Target, a bacterial plasmid stabilization system protein: MPAVVRPTSAACADLLAAHDWYEHQSPGLGKDFVRMADAAFAGITRQPLLFPPVHRGLRRVLLRRFPYAVYYRVDDDAIRVIAVLHTAMDLGRLGER

Starting antibody Fv: VH: QVQLVQSGSELKKPGASVKVSCKASGYTFTNAIDNWVRQAPGQGLEWMGWIWTLFSLITYAQGFTGRFVFSLDTSVSTAYLQISSLKAEDTAVYYCARLYINISGGSATIYGMDVWGQGTTVTVSS VL: DIQMTQSPSTLSASVGDRVTITCRASQSIIGSVAWYQQKPGKAPKLLIYKASTLQSGVPSRFSGSGSGTEFTLTISSLQPDDFATYYCQQLYDFPLTFGQGTKLEIK

Computed backbone of the complex, before any changes:
Amino acid sequence: MPAVVRPTSAACADLLAAHDWYEHQSPGLGKDFVRMADAAFAGITRQPLLFPPVHRGLRRVLLRRFPYAVYYRVDDDAIRVIAVLHTAMDLGRLGER
Amino acid sequence: QVQLVQSGSELKKPGASVKVSCKASGYTFTNAIDNWVRQAPGQGLEWMGWIWTLFSLITYAQGFTGRFVFSLDTSVSTAYLQISSLKAEDTAVYYCARLYINISGGSATIYGMDVWGQGTTVTVSS
Amino acid sequence: DIQMTQSPSTLSASVGDRVTITCRASQSIIGSVAWYQQKPGKAPKLLIYKASTLQSGVPSRFSGSGSGTEFTLTISSLQPDDFATYYCQQLYDFPLTFGQGTKLEIK
């Protein structure tokens, strides 16, 4: 049964913040970020267990072109995206996400 | 001025369909996530789910994954709720509400549902 | 799913009273709580977000507090306009559950 990607409210905030930041750097760059994020979500949907857990049961996938990672858990019938963060961020900051 | 205006109330028979519209004005449509909330007569608020077209994301609460369909038309800044195969238990007021995420200095702040439509009463009776 | 339990279900009070409504989450939601006021026939109105931040245009007699699992909405001096039903909502994780509501009635 295909799992559905369900970002938390915090992950939605991450996505919009990154989109807004890139759009302010150059018009259209935010849309490019969205395309790469969507591609990552599609990839996770196709192969949710492809990458092993990296921290407390969380899995990670990197975006193409952008230094961001999608952090997610695979539940029985959902893929919970709990964060979309710059790759330089300390994994400990994933705390009570 | 920021507002959500919903389509008018509907009287339907069991088995029919209804499509409620929710037109946004006064804000950047893609910066907000459209939520649908049901309130049956004399009952509390029930979150039905949300839709966010910027990232092609839709989430339905359990119990709303079948006959309920959310959609958006960004060209007219309008969200829609469609309910098929209506049952008497679908009788309720249906609200749309935005969940606004404010970005300042690279930080995101999640507001609550700060703008609500006026509600659309759907009545299903024989 | 995260359950939000409000208490009391009904509260009778007089103008000028200090009233407190409590909302308890079934797990830690940090501070991801909003509070709403709803009058009969009207849409809900946001009062408080992030547990304690007052929404623009909301009178300062309203305040929110709490973190983790226990949250309160307080009205410091009840006014006639405050008789309504109040809801909490968690915004931490899906589904974004509401509490069952607290009806505040005039004594």

The site is largely helical. One target helix presents Ser9, Cys12, Ala13, Leu15, Leu16 and Ala17, followed by the polar His19 and Asp20. Another contributes Phe33, Val34, Ala37, Asp38 and Phe41, and a strand adds Val5, Arg6 and Pro7.

Antibody residues are labelled heavy or light and numbered sequentially along each chain; unlabelled residues belong to the target. Every structure, and every verdict on binding, is computed rather than measured.

## Candidate 1: heavy L54S and I103Y

Heavy Leu54 rests against His19 and Val34, and heavy Ile103 against Leu16, Ala17 and Asp20. These substitutions are predicted to undermine the interaction. The serine has no lasting contact, the tyrosine keeps only Ala17, and the antibody shifts, probably because nonpolar packing is lost.

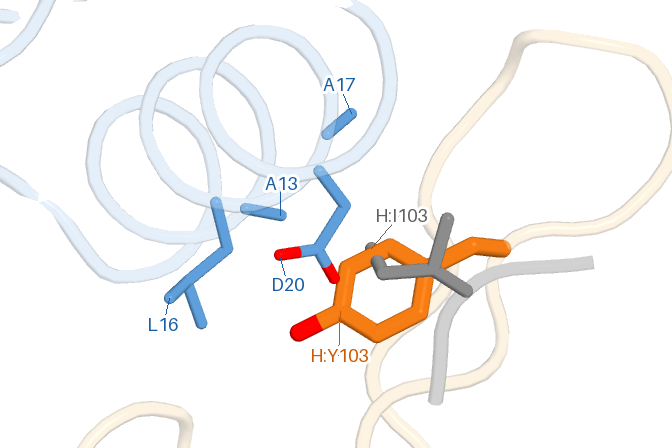
Heavy I103Y, with the old side chain gray, the new one orange, and target Ala13, Leu16, Ala17 and Asp20 blue. The close-ups each come from a single predicted structure, whose polar contacts are dashed; the text goes by what most predictions agree on, which may be fewer bonds.

## Candidate 2: heavy L54Q, F55Y and A108S, light F94W

Next to heavy Leu54, heavy Phe55 sits among Leu15, Phe33, Val34 and Ala37. Heavy Ala108 meets Ala13, and light Phe94 covers Pro7 and Thr8. This form is predicted to perform far worse than the starting design. No reliable pose emerges, so contacts cannot explain why.

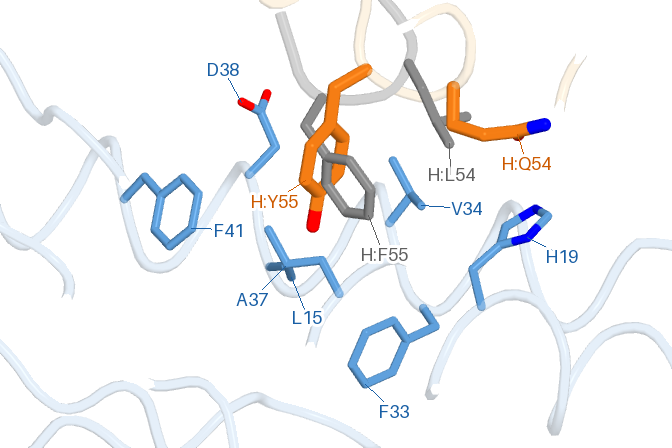
Heavy F55Y and L54Q near Leu15, His19 and Val34.

## Candidate 3: heavy N31R and I103V

Heavy Asn31 only grazes Leu16, while heavy Ile103 spans Leu16, Ala17 and Asp20. The pair stabilizes the modelled complex and becomes the current lead. The arginine lies against Leu16 and forms a salt bridge with Asp20, and the valine retains Leu16 and Ala17. The charge pairing is the likely benefit, though neither substitution is tested alone.

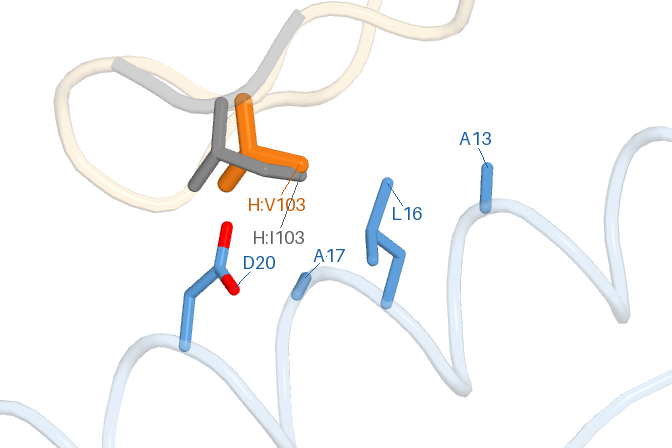
Heavy I103V beside Leu16, Ala17 and Asp20.

## Candidate 4: heavy F55Y and I110V, light Y92E

Heavy Phe55 occupies the patch between the helices, heavy Ile110 touches Ser9 and Ala13, and light Tyr92 hydrogen-bonds to the Arg97 backbone. The predicted interaction is essentially undisturbed, and the current lead stays. The new tyrosine bonds to the Leu15 backbone and the glutamate's backbone to Ser9, perhaps offsetting lost contact with Phe33, Ala13 and Arg97.

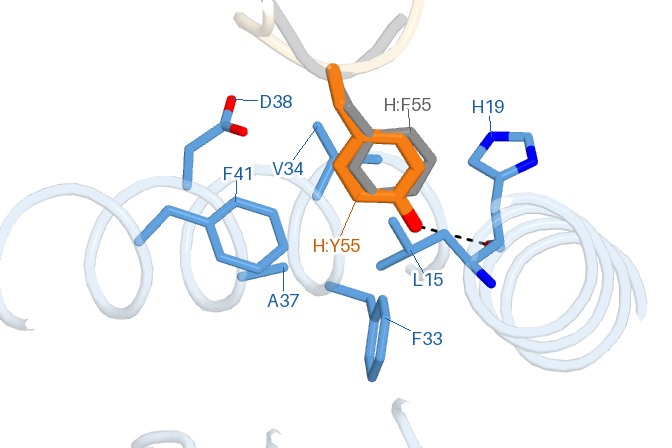
Heavy F55Y among Leu15, Phe33, Val34 and Ala37.

## Candidate 5: heavy R31N and I101V

Heavy Arg31 pairs with Asp20, and heavy Ile101 covers Cys12, Ala13 and Leu16. This form is computed to perform far worse than the current lead. Both replacements reach only Leu16. Losing the salt bridge and shortening a central hydrophobic side chain may both contribute.

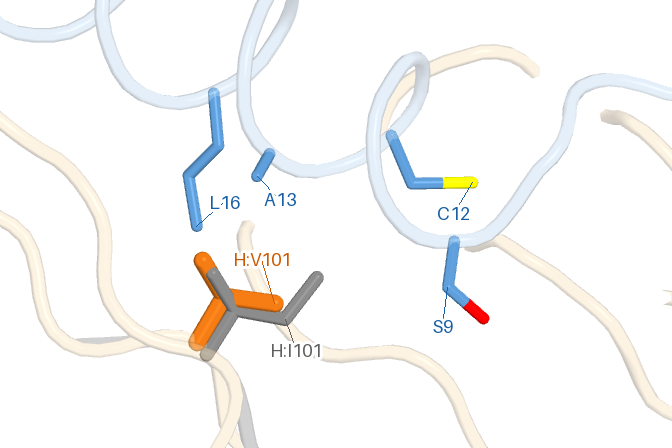
Heavy I101V facing Cys12, Ala13 and Leu16.

## Candidate 6: heavy I101R and I110R, light I30V

The heavy isoleucines line the helix from Ser9 to Leu16, while light Ile30 brushes Glu96 and Arg97. The substitutions greatly destabilize the predicted complex. The pose is uncertain, but long, charged arginines plausibly suit this mostly nonpolar surface poorly.

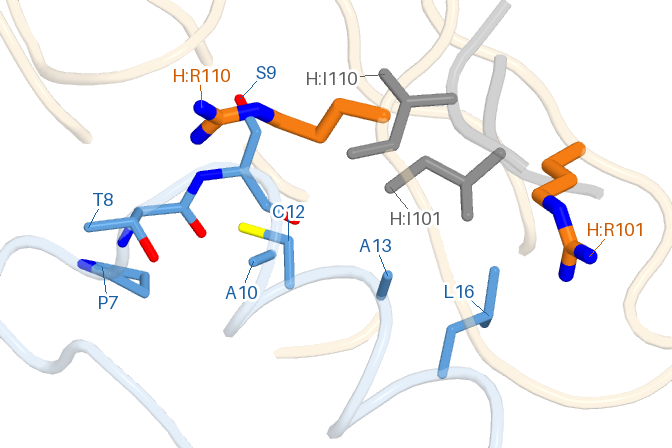
Heavy I101R and I110R, overlaid on the earlier pose, near Ser9, Cys12, Ala13 and Leu16.

## Candidate 7: heavy F55Y and N102R

Heavy Phe55 nestles by Leu15 and Val34, whereas heavy Asn102 has no regular target partner. With these substitutions, the modelled interaction weakens. The tyrosine again bonds to the Leu15 backbone, and the arginine finds no partner. Losses elsewhere, including heavy Trp50 against Cys12 and heavy Ala108 against Ala13, may outweigh that bond.

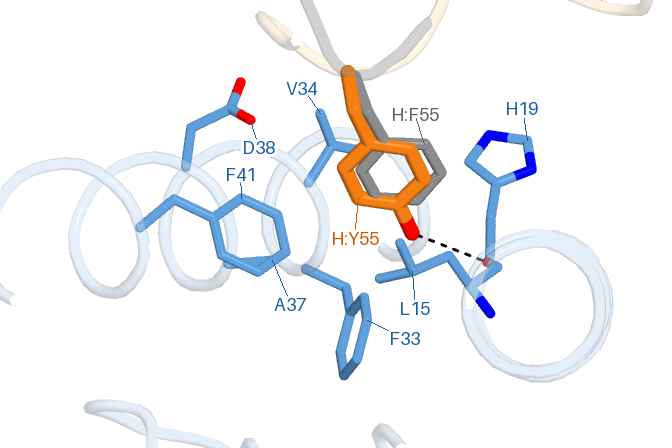
Heavy F55Y with Leu15, Val34, Ala37 and Asp38.

## Candidate 8: heavy V103Q and I110W, light D93T and F94L

Heavy Val103 and heavy Ile110 contact the first helix, light Asp93 pairs with Arg80, and light Phe94 runs along Arg6 to Thr8. This form is expected to bind less well than the current lead. The tryptophan reaches Thr8, Ser9 and Cys12, but the glutamine keeps only Leu16 and the leucine only Arg6. The Arg80 salt bridge also goes, and the added bulk apparently cannot compensate.

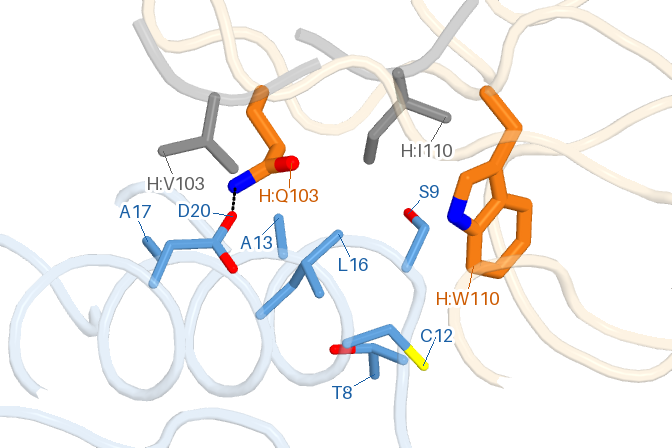
Heavy I110W and V103Q along Ser9, Cys12, Leu16 and Ala17.

## Candidate 9: heavy I33F, light I30L

Heavy Ile33 touches Cys12, and light Ile30 skims Glu96 and Arg97. The computed outcome is a much less stable complex. The phenylalanine still meets Cys12, but heavy Ile101 no longer does, and the leucine remains peripheral. The ring may crowd its neighbors, though such small contact changes hardly explain the drop.

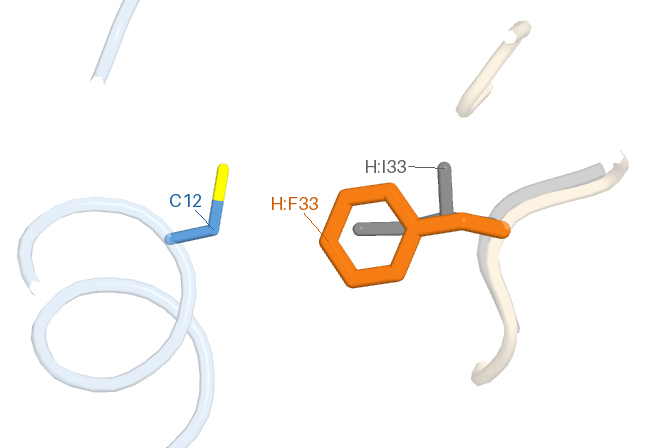
Heavy I33F beside Cys12.

## Candidate 10: heavy W52F and F55E

Heavy Trp52 covers Cys12, Leu15 and Leu16, and heavy Phe55 bridges the helices. These substitutions severely undermine the predicted interaction. The smaller ring holds only Leu16, the glutamate makes no lasting contact, and the pose moves. A charge is probably too costly to bury in this hydrophobic patch.

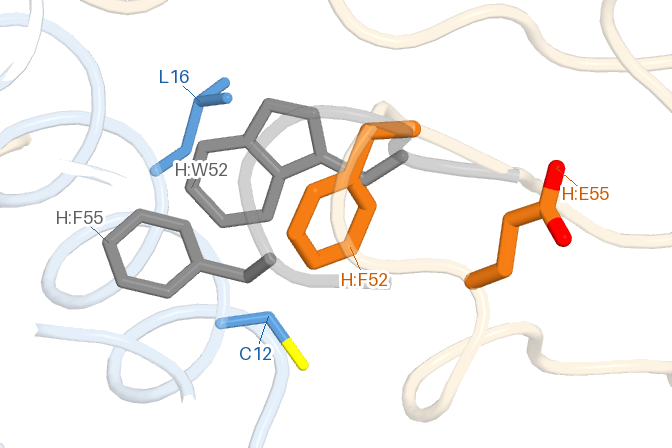
Heavy F55E and W52F near Cys12 and Leu16, with the old binder overlaid on the new pose.

## Candidate 11: heavy R31Y, W50M, L54T and I101L

Heavy Arg31 pairs with Asp20, heavy Leu54 meets His19 and Val34, and heavy Trp50 and heavy Ile101 share Cys12. In the prediction, this form falls far behind the current lead. A hydrogen bond replaces the salt bridge, methionine and threonine make only glancing contact, and the new leucine misses Ala13. These losses likely add up.

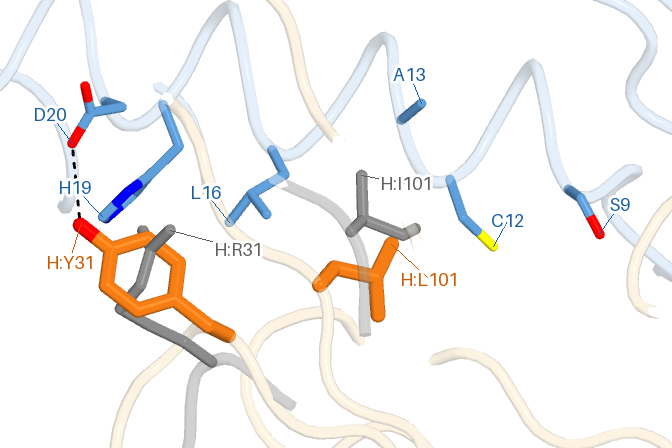
Heavy I101L and R31Y with Cys12, Ala13, Leu16 and Asp20.

## Candidate 12: heavy L54G, S56G and V103I, light L91S

Heavy Leu54 rests on His19 and Val34, heavy Ser56 grazes Asp38, and heavy Val103 meets Leu16 and Ala17. The light Leu91 backbone bonds to Ser9. The set sharply destabilizes the modelled complex, leaving no trustworthy pose. The glycines may remove packing and loosen heavy CDR2.

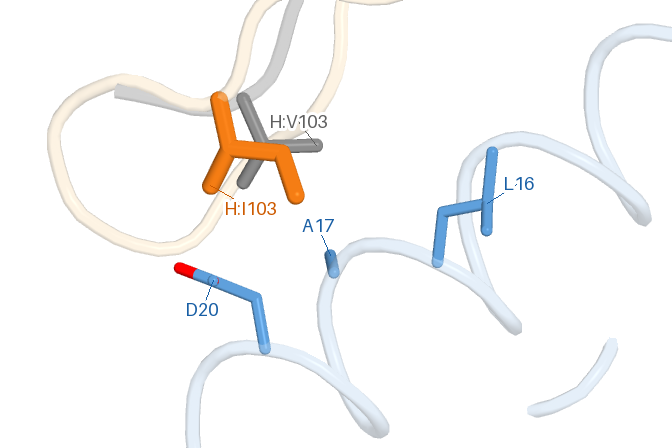
Heavy V103I near Leu16, Ala17 and Asp20.

## Candidate 13: heavy I33M, L54H and I101L

Both isoleucines touch Cys12, while heavy Leu54 lies by His19 and Val34. The substitutions are predicted to weaken the interaction greatly. The histidine keeps its packing and hydrogen-bonds to His19, but the methionine disengages and heavy Leu101 loses Ala13 and Leu16. Side-chain shape seems to matter here as well as hydrophobicity.

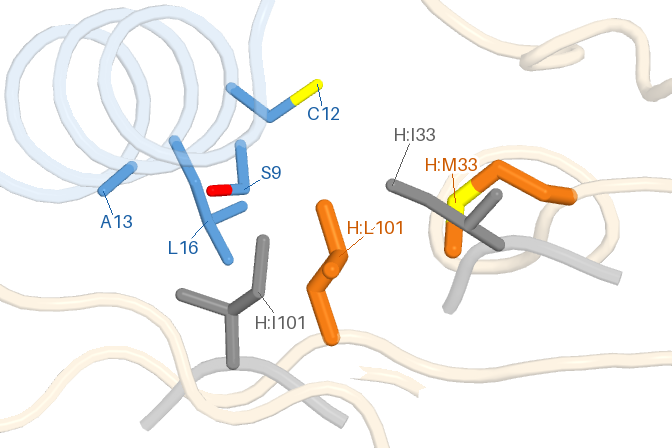
Heavy I101L and I33M facing Cys12, Ala13 and Leu16.

## Candidate 14: heavy W52F, L54D, I58R and T59S

Heavy Trp52 and heavy Leu54 cover the helical face, heavy Ile58 brushes Val4, and heavy Thr59 meets Arg6. Modelled binding is far worse than the current lead's. The phenylalanine moves to Leu16 and His19, and the other replacements make little or no contact. The pose shifts and the Asp20 salt bridge breaks, suggesting that this loop helps position the antibody.

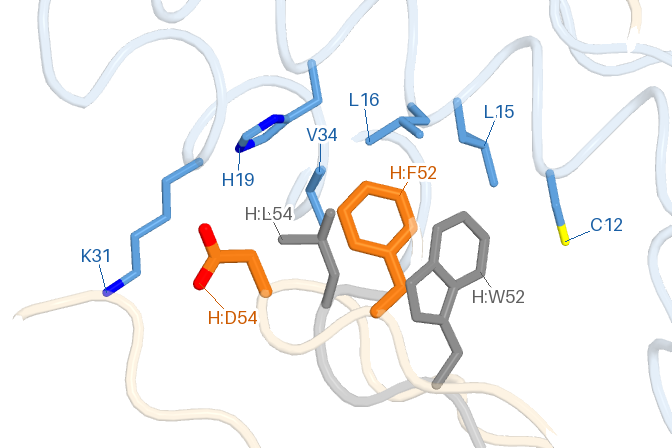
Heavy W52F and L54D near Leu16, His19, Lys31 and Val34.

## Candidate 15: heavy S56D, light Y92D and D93N

Heavy Ser56 lies near Asp38, light Tyr92 holds Arg97, and light Asp93 pairs with Arg80. The predicted complex is destabilized. Both light replacements make only faint contacts, and the heavy aspartate has no steady partner. The lost salt bridge and repulsion from Asp38 are possible causes.

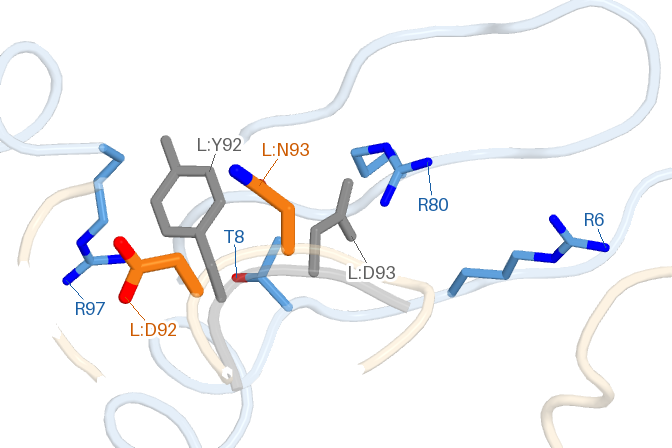
Light Y92D and D93N with Thr8, Arg80 and Arg97.

## Candidate 16: heavy I110V and Y111L, light Y92E

Heavy Ile110 touches Ser9 and Ala13, heavy Tyr111 has no persistent target contact, and light Tyr92 engages Arg97. The substitutions reinforce the predicted interaction, making this the current lead. The valine keeps Ser9, the leucine stays off the target, and the glutamate grazes Thr8 and Ser9. These contacts do not explain the gain. Candidate 4 shares two of the substitutions, so adding heavy Y111L or keeping heavy Phe55 may make the difference.

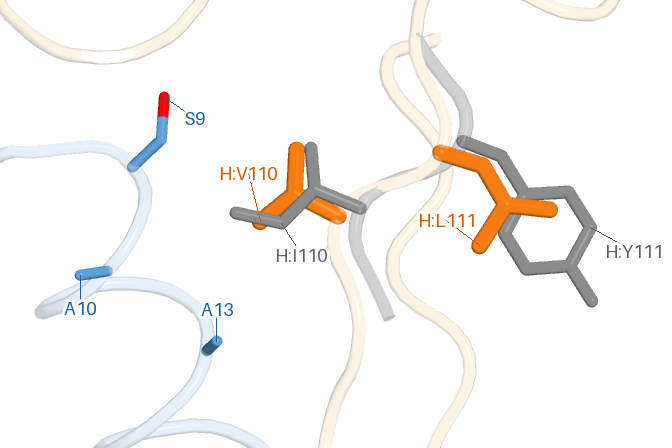
Heavy I110V and Y111L with Ser9, Ala10 and Ala13.

## Candidate 17: heavy F55Y and S107T

Heavy Phe55 still sits between the helices, and heavy Ser107 has no steady partner. This form is predicted to perform worse than the current lead. The tyrosine gains its Leu15 bond but loses Phe33, and the threonine adds no contact. Heavy Leu57 also leaves Val5 and heavy Val103 leaves Asp20, which may tip the balance.

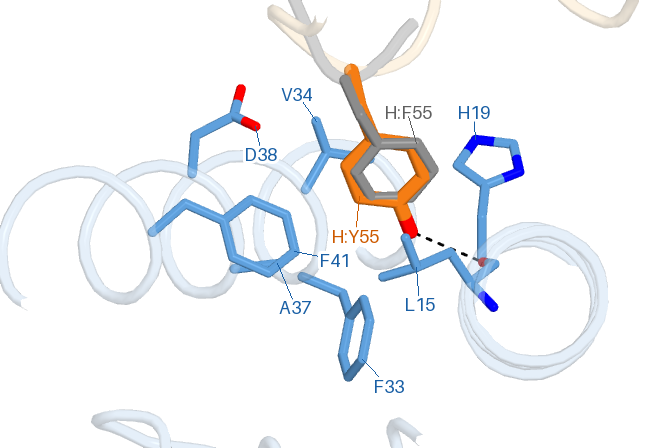
Heavy F55Y beside Leu15, Phe33 and Val34.

## Candidate 18: heavy T28D, T53A, F55Y and T59Y

Heavy Thr28 and heavy Thr53 lack regular target contacts, heavy Phe55 fills its hydrophobic patch, and heavy Thr59 meets Arg6. The combination stabilizes the computed complex and is kept. Heavy Tyr55 bonds to the Leu15 backbone, heavy Tyr59 lies against Arg6, and the other two stay off the target. Light Glu92 and light Asp93 gain hydrogen bonds to Ser9 as light Leu91 loses its own. That rearrangement may help, but no single substitution can be credited.

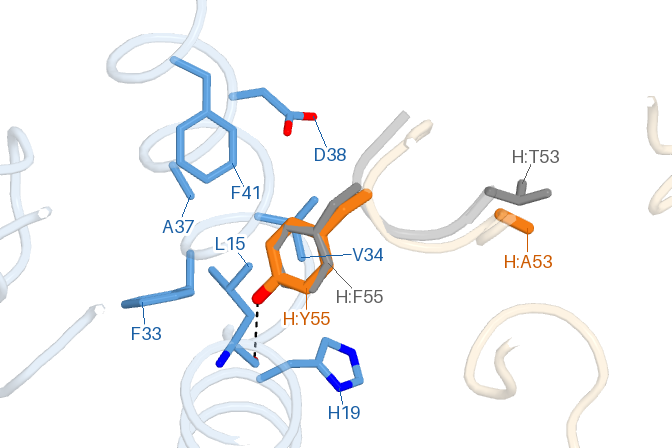
Heavy F55Y and T53A with Leu15, His19, Val34 and Ala37.

## The final design and what the target favors

Candidate 18 is the best overall, with predicted binding far better than the start. It carries heavy T28D, N31R, T53A, F55Y, T59Y, I103V, I110V and Y111L, plus light Y92E.

Final sequence: VH: QVQLVQSGSELKKPGASVKVSCKASGYDFTRAIDNWVRQAPGQGLEWMGWIWALYSLIYYAQGFTGRFVFSLDTSVSTAYLQISSLKAEDTAVYYCARLYINVSGGSATVLGMDVWGQGTTVTVSS VL: DIQMTQSPSTLSASVGDRVTITCRASQSIIGSVAWYQQKPGKAPKLLIYKASTLQSGVPSRFSGSGSGTEFTLTISSLQPDDFATYYCQQLEDFPLTFGQGTKLEIK

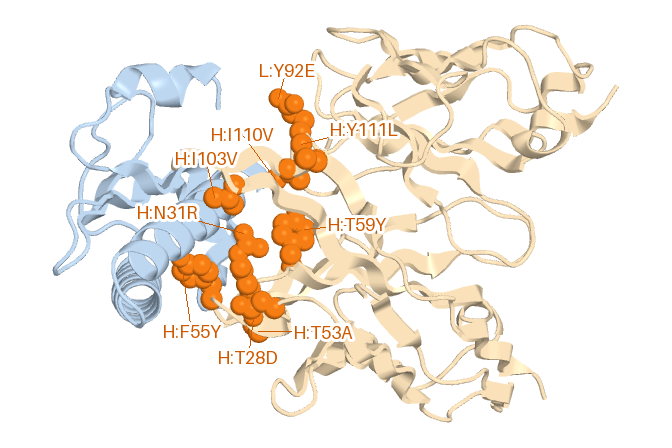
The final complex, with the target pale blue, the binder pale orange, and side chains that differ from the start as orange spheres.

The predictions favor a closely fitted hydrophobic center over Cys12, Leu15, Leu16 and Val34, built from heavy Trp50, Trp52, Leu54 and Ile101, with heavy Ile33 retained. Heavy position 55 suits an aromatic ring, although tyrosine shows no consistent advantage over phenylalanine. Compact valines suffice at heavy 103 and 110.

At the edges, they favor heavy Arg31 pairing with Asp20, light Phe94 over Pro7 and Thr8, and light CDR3 hydrogen bonds to Ser9.

Designs fare worse in the models when they put charge into the center, shrink heavy Trp52, make heavy 54 small or polar, or reshape the isoleucines at heavy 33 and 101. Because the substitutions come in groups, these preferences are inferences, firmest where they recur across candidates.